Biochemist: A phenylalanine on a target loop sits amid the nanobody's CDR2 and CDR3 side chains. The target is a TfoX N-terminal domain-containing protein from an Ardenticatenales bacterium.

Its sequence is: MTTSEEQYEEVVDELVFTEQVTPGKAFGMPCLYANGYLFAGLEAGELVMKLPEPERTRALKLPGASLFDPSGRDMPMREWVQVPVQHAALWNELAHAALAYIRSFPPKPPRTKRGKAEG

The starting nanobody is: EVQLVESGGGLVQPGGSLRLSCAASGVTVSGLAGGWFRQAPGKGREFVATHGSEISYGRTNYADSVKGRFTISRDNAGNSVYLQMNSLRAEDTAVYYCLFEPDPFDTPAPNYEYWGQGTQVTVSS

Structural biologist: That residue is the target's Phe27. Nearby, the binder's Phe105 lies in a hydrophobic patch, while the end of CDR3 runs along the target's basic tail. Numbering is sequential along each chain, without an antibody scheme. All structures and binding outcomes here are computed, not measured.

Biochemist: What happens with Ser56 to His, in CDR2?

Structural biologist: Predicted binding is much weaker than for the starting design. The serine rests against the target's Phe27, and with histidine no reliable pose emerges. The ring may be too large for that space.

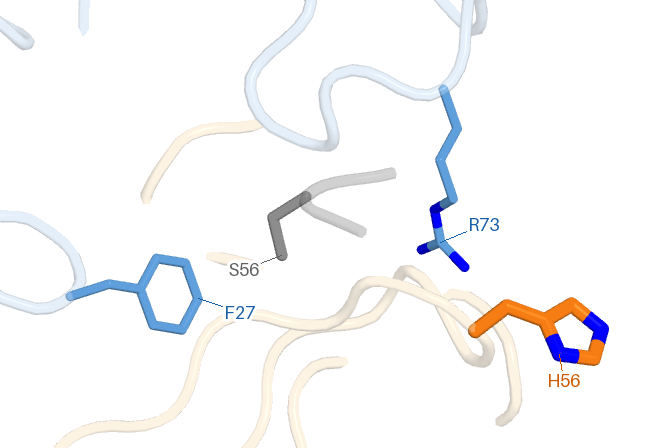
Ser56 to His overlaid on the earlier pose near target Phe27 and Arg73, with the old side chain gray, the new one orange and target residues blue. Throughout, dashed lines are the polar contacts of just the one model drawn; only those that persist from model to model count as bonds in the text.

Biochemist: And Gly52 to Arg, in the same loop?

Structural biologist: That greatly reduces predicted binding. The glycine only grazes the target's Phe27, and the variant has no dependable pose. A long, charged side chain may crowd the ring or disturb the loop.

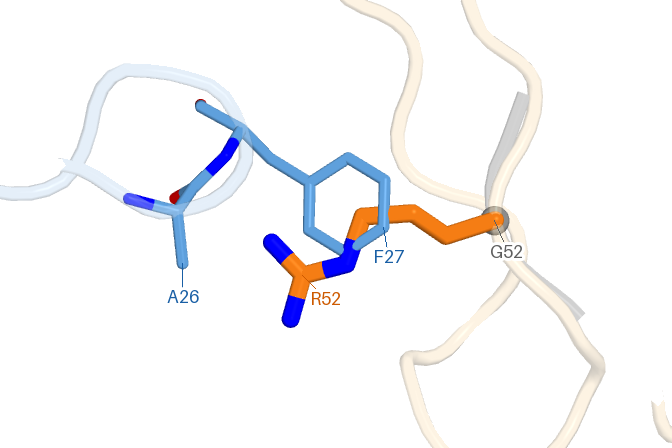
Gly52 to Arg overlaid on the earlier pose near target Ala26 and Phe27.

Biochemist: What about Ile55 to Gly, also in CDR2?

Structural biologist: Predicted binding is far weaker, and the complex cannot be modelled with confidence. The isoleucine hardly reaches the target's Met77, so direct contact explains little. Glycine might leave the loop too flexible.

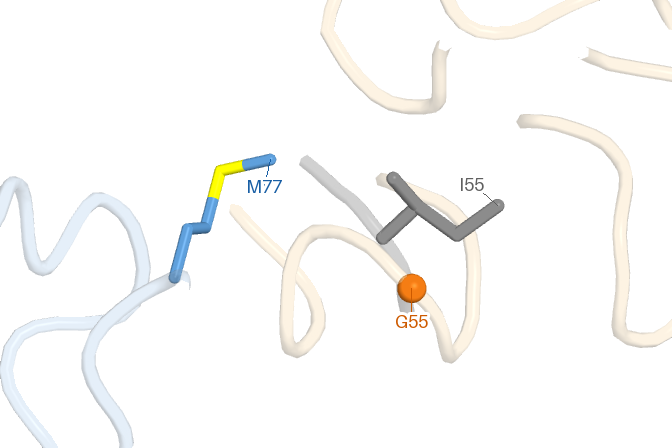
Ile55 to Gly near target Met77.

Biochemist: How does the binder's Phe105 to His fare, in CDR3?

Structural biologist: Predicted binding is reduced, so the starting design remains the running best. The phenylalanine nestles among the target's Phe27, Met29, Leu38, Phe68, Met77 and Trp80. Histidine gives no trustworthy pose, probably because a smaller, polar ring suits those greasy surroundings poorly.

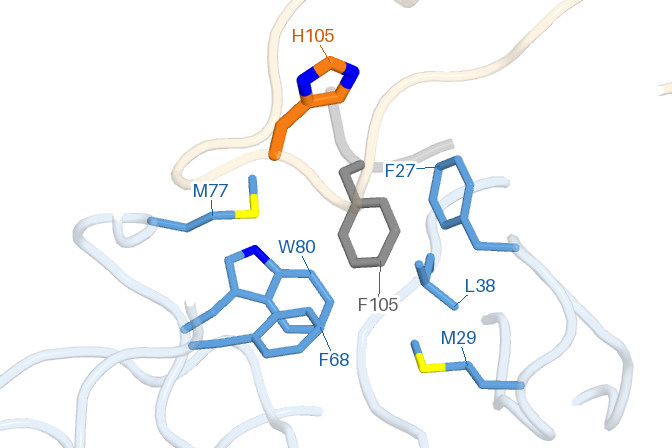
Phe105 to His among target Phe27, Met29, Leu38, Phe68, Met77 and Trp80.

Biochemist: What does Asp106 to Arg do next door?

Structural biologist: It improves predicted binding and becomes the running best. Either residue merely brushes the target's Tyr37, and the contacts change elsewhere. The binder's Glu113 gains a backbone hydrogen bond with the target's Lys113, and the binder's Trp115 settles against the target's Arg114 and Gly115. The binder's Arg45 also no longer sits near the like charge of Lys113.

Against that, the binder's Glu101 loses its salt bridge to the target's Arg111, and the binder's Tyr112 leaves Arg114. Any benefit seems indirect.

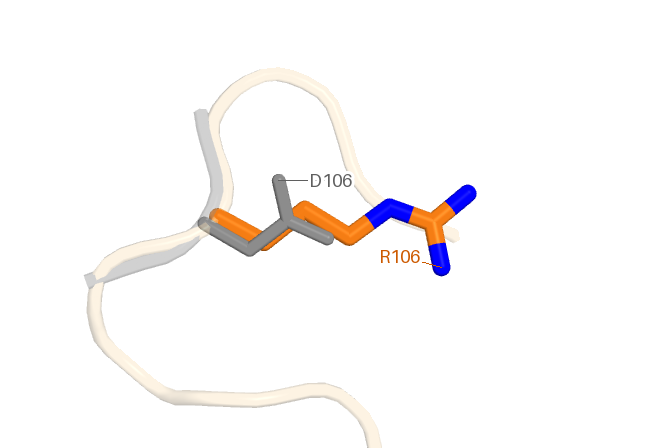
Asp106 to Arg, with no target residue close enough to be drawn.

Biochemist: With Arg106 carried forward, what about Tyr112 to Ile, late in CDR3?

Structural biologist: Predicted binding is stronger, making this the new running best. The tyrosine lies against the target's Lys113, whereas isoleucine just skims the target's Thr112 and Arg114. The binder's Glu113 now packs against the target's Arg111 and trades its backbone bond with Lys113 for bonds with Thr112 and Arg114, although the binder's Trp115 loses touch with the target's Gly115. Isoleucine favors an extended backbone, which may help the chains pair.

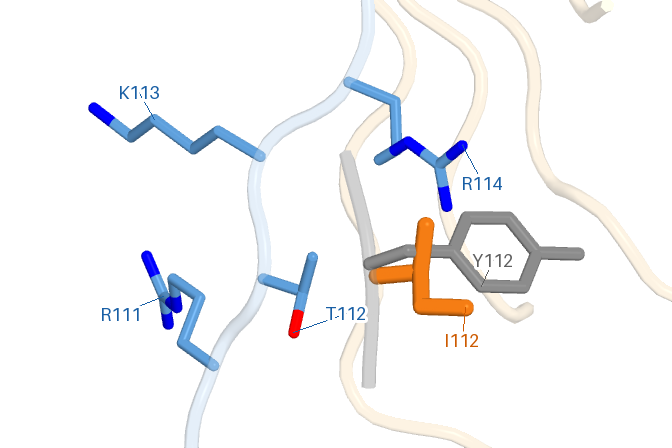
Tyr112 to Ile beside target Arg111, Thr112, Lys113 and Arg114.

Biochemist: Keeping both replacements, the next step is the binder's Phe105 to Ser.

Structural biologist: Predicted binding is sharply reduced, with no credible pose. Serine is small and polar, so it presumably leaves empty the space that phenylalanine fills among the target's Phe27, Leu38, Phe68, Met77 and Trp80.

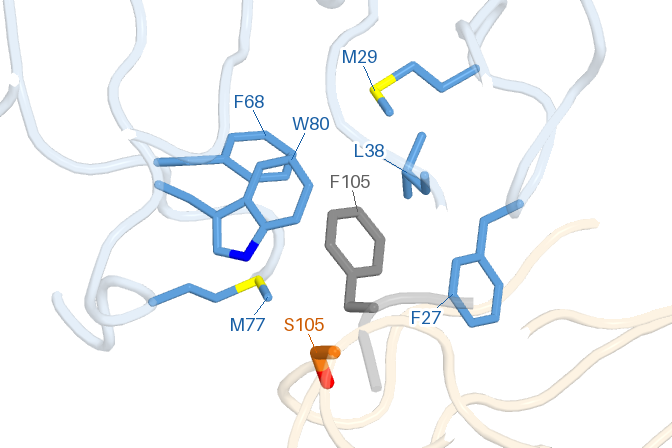
Phe105 to Ser overlaid on the earlier pose among target Phe27, Met29, Leu38, Phe68, Met77 and Trp80.

Biochemist: And Asp103 to Asn, in CDR3?

Structural biologist: Predicted binding is much weaker, and the pose becomes uncertain. The aspartate has only a glancing contact with the target's Phe27, which doesn't explain the result. Asparagine keeps the size but drops the charge, so perhaps the carboxylate helps shape CDR3.

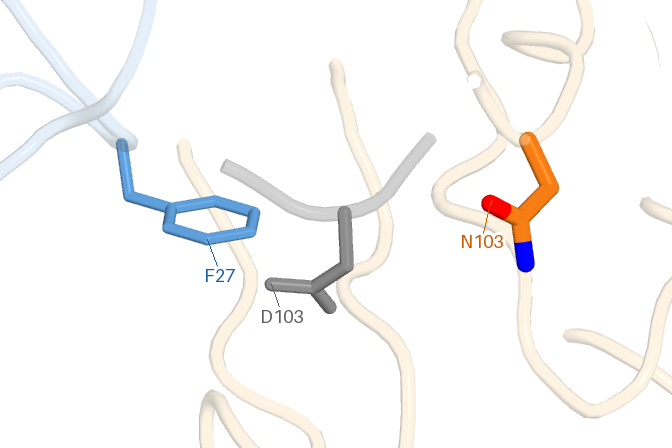
Asp103 to Asn overlaid on the earlier pose near target Phe27.

Biochemist: What comes of Arg59 to Tyr, in CDR2?

Structural biologist: Predicted binding is heavily reduced. The arginine lies against the target's Phe27 and forms a salt bridge with its Glu43. Tyrosine keeps the ring contact and adds the target's Pro70, but cannot supply the positive charge, which is the likely cost. The binder's Glu113 also stops packing against the target's Arg111.

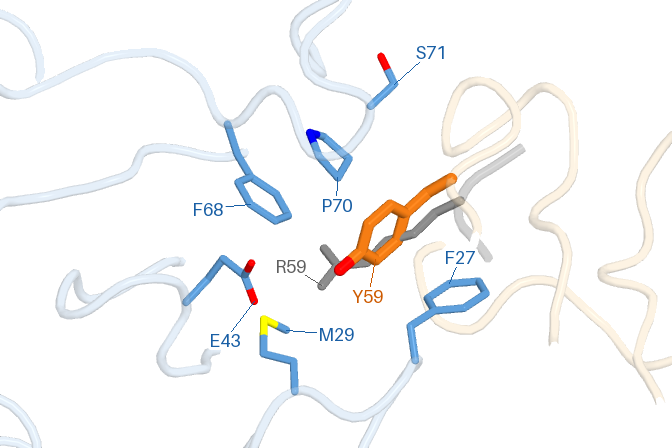
Arg59 to Tyr near target Phe27, Glu43 and Pro70.

Biochemist: How about Ser56 to Trp?

Structural biologist: Predicted binding is far weaker than for the running best. The serine's contact with the target's Phe27 gives way to a complex with no reliable pose. As with histidine, bulk is a plausible cause.

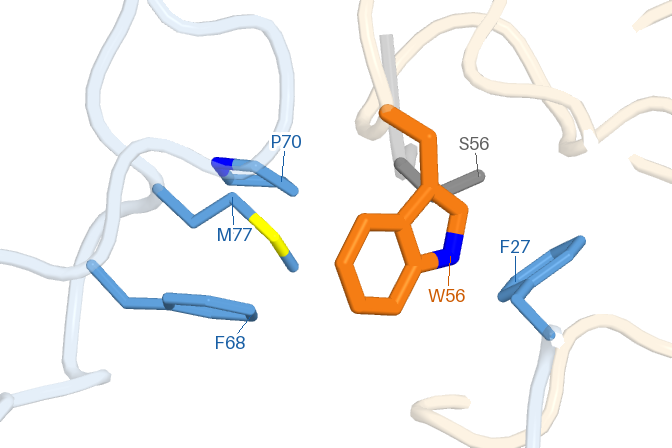
Ser56 to Trp overlaid on the earlier pose near target Phe27, Phe68, Pro70 and Met77.

Biochemist: And its neighbor, Tyr57 to Lys?

Structural biologist: Predicted binding is improved, and Lys57 joins Arg106 and Ile112 in the running best. Here the tyrosine touches the target's Met75 and Met77, and lysine reaches Pro70 as well. Its flexible hydrocarbon stem may fit this nonpolar surface while leaving the charge in water. Elsewhere, the binder's Asp103 now packs against the target's Phe27, and the binder's Trp115 gains a backbone hydrogen bond with the target's Lys116.

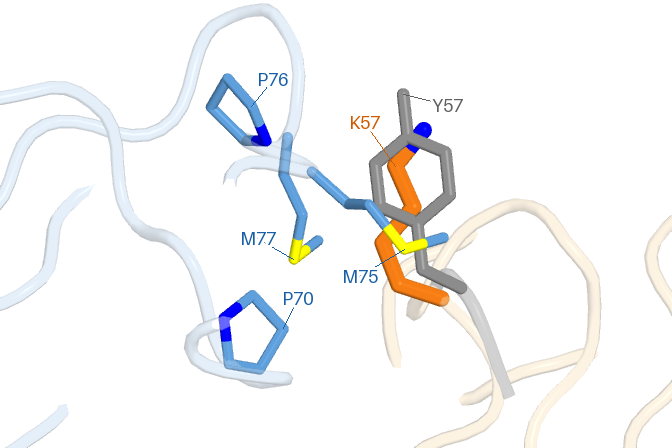
Tyr57 to Lys beside target Pro70, Met75, Pro76 and Met77.

Biochemist: What follows from Pro104 to Tyr, in CDR3?

Structural biologist: Predicted binding is greatly reduced, and no convincing pose remains. The proline fits against the target's Ala26 and Phe27. Tyrosine adds bulk and removes a backbone constraint, and either could unsettle the binder's adjacent Phe105.

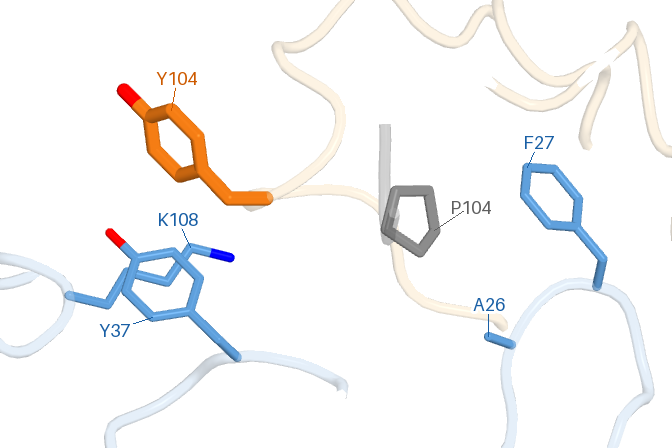
Pro104 to Tyr overlaid on the earlier pose near target Ala26, Phe27, Tyr37 and Lys108.

Biochemist: And Pro108 to Phe, farther along that loop?

Structural biologist: Predicted binding is much weaker. The proline rests on the target's own Phe105. The new ring keeps that contact and adds the target's Pro106, but the pose shifts. The binder's Thr107 leaves the target's Lys50 and Ile102, and the binder's Ala109 loses its backbone hydrogen bond to the target's Tyr37. The proline probably holds those neighbors in position.

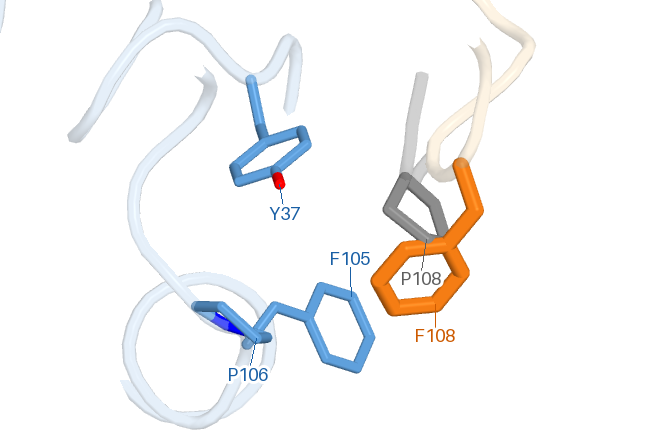
Pro108 to Phe near target Tyr37, Phe105 and Pro106.

Biochemist: What about the binder's Asn111 to Ile, also in CDR3?

Structural biologist: It makes predicted binding far weaker. The asparagine lies along the target's Lys108 through Arg111, hydrogen-bonds to the backbone of Pro109, and pairs its own backbone with the target's Thr112. Isoleucine, lacking the amide, retains only packing against Pro109, and the pose moves.

The binder's Glu101 regains its salt bridge and the binder's Phe105 makes a backbone bond to the target's Trp80. Meanwhile the binder's Lys57 trades the target's Pro70 and Met77 for Ser71, and the binder's Asp103 leaves Phe27. The amide appears to help align the chains.

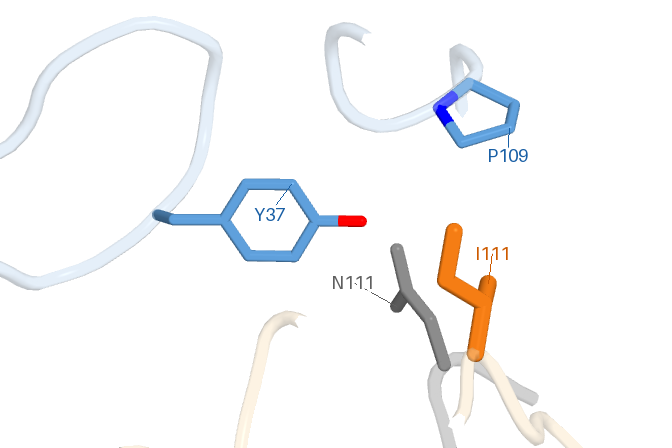
Asn111 to Ile near target Tyr37 and Pro109, with the old binder overlaid on the new pose.

Biochemist: How does Lys57 to Arg compare?

Structural biologist: Predicted binding is essentially unchanged, so lysine stays. Arginine covers the same target residues, Pro70, Met75 and Met77, and adds hydrogen bonds to the backbone of Met75 and Pro76. However, the contacts that the binder's Asp103 and Trp115 gained with lysine disappear. Either long, basic side chain seems to suit this position.

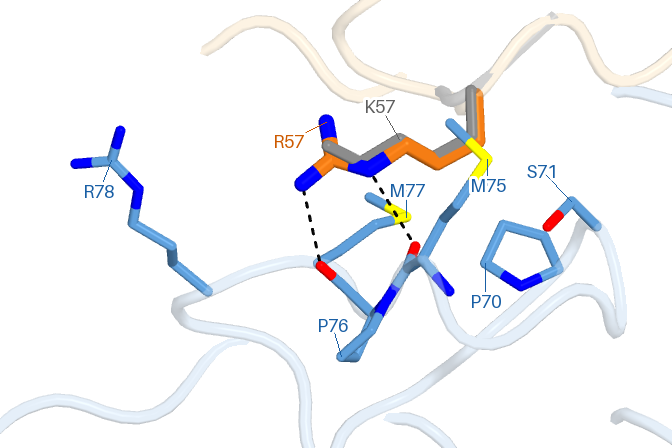
Lys57 to Arg beside target Pro70, Met75, Pro76 and Met77.

Biochemist: And the binder's Phe105 to Leu?

Structural biologist: Predicted binding is reduced by a wide margin. Leucine still meets the target's Phe27, Leu38, Met77 and Trp80, but misses Met29 and Phe68. The binder's Arg59 gains a hydrogen bond to the backbone of the target's Pro70, while the binder's Lys57 loses Met77 and its Trp115 loses the bond to the target's Lys116. Taken with histidine and serine, this suggests that the patch needs both nonpolar character and a full-sized ring.

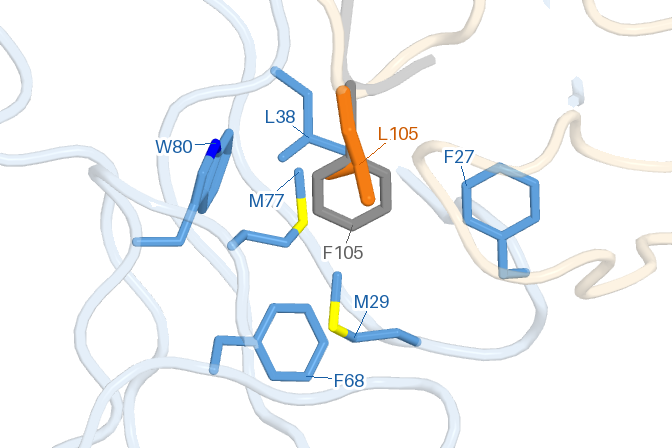
Phe105 to Leu among target Phe27, Met29, Leu38, Phe68, Met77 and Trp80.

Biochemist: What does Gly52 to Thr give?

Structural biologist: Much weaker predicted binding, without a dependable pose. Since threonine fares like arginine, charge alone is an unlikely explanation. Glycine's faint contact with the target's Phe27 may leave little room, or CDR2 may need its backbone freedom.

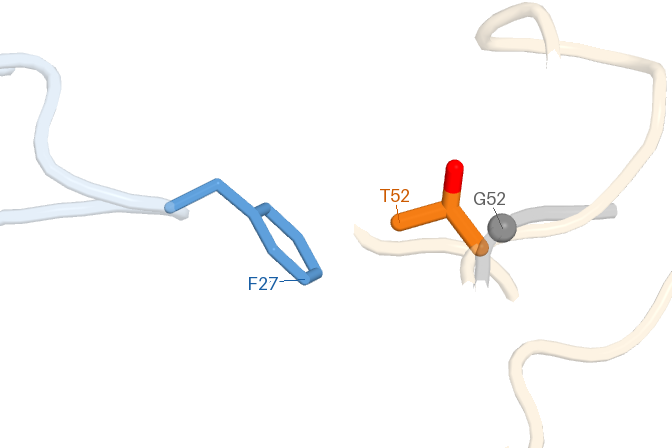
Gly52 to Thr overlaid on the earlier pose near target Phe27.

Biochemist: And Ser56 to Arg?

Structural biologist: Predicted binding is greatly reduced, and the binder cannot be placed reliably. Histidine, tryptophan and arginine differ in chemistry but are all larger than serine, which points to a tight fit against the target's Phe27.

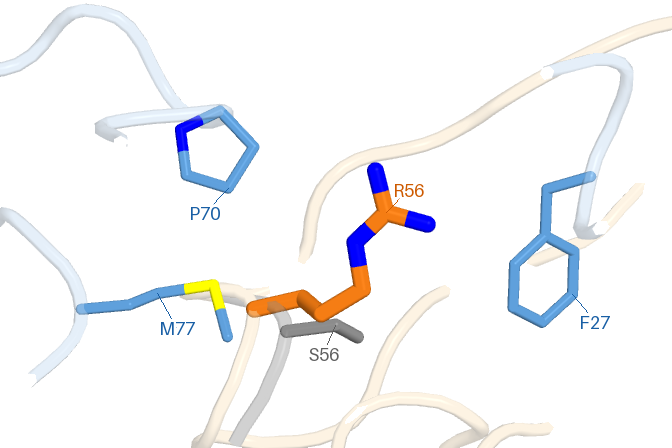
Ser56 to Arg overlaid on the earlier pose near target Phe27, Pro70 and Met77.

Biochemist: Which design comes out best overall?

Structural biologist: The one combining Asp106 to Arg, Tyr112 to Ile and Tyr57 to Lys. Its predicted binding is far stronger than the starting design's, and its interface is modelled with confidence.

Its sequence is: EVQLVESGGGLVQPGGSLRLSCAASGVTVSGLAGGWFRQAPGKGREFVATHGSEISKGRTNYADSVKGRFTISRDNAGNSVYLQMNSLRAEDTAVYYCLFEPDPFRTPAPNIEYWGQGTQVTVSS

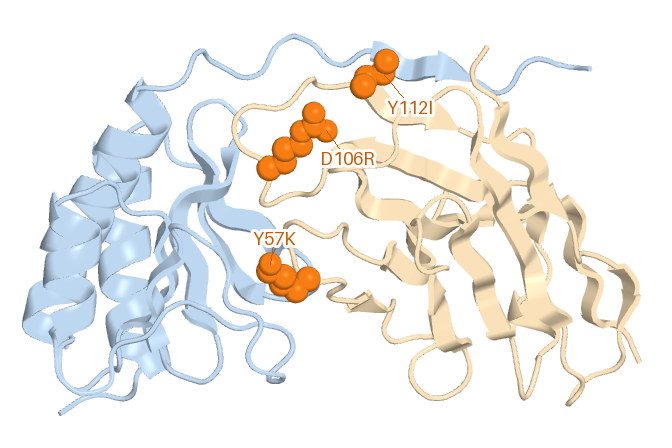
The whole final complex, with the target pale blue, the binder pale orange and side chains that differ from the start as orange spheres.

Biochemist: So what does this target want from a binder?

Structural biologist: The predictions favor phenylalanine at binder position 105, filling the hydrophobic patch, and compact residues around the target's Phe27: the binder's Gly52, Ser56 and Pro104. They favor the binder's Arg59 opposite the target's Glu43, and lysine or arginine at 57 across the target's Pro70, Met75 and Met77.

Along the target's tail, they favor backbone pairing through the binder's Asn111, Glu113 and Trp115, with isoleucine at 112. The binder's Pro108 seems to support its neighbors' contacts, and its Ile55, Asp103 and Arg106 are preferred despite slight direct contact. The changes predicted to hurt are crowding Phe27, underfilling the patch, swapping out the CDR3 prolines, and removing the charge at 59 or 103 or the amide at 111.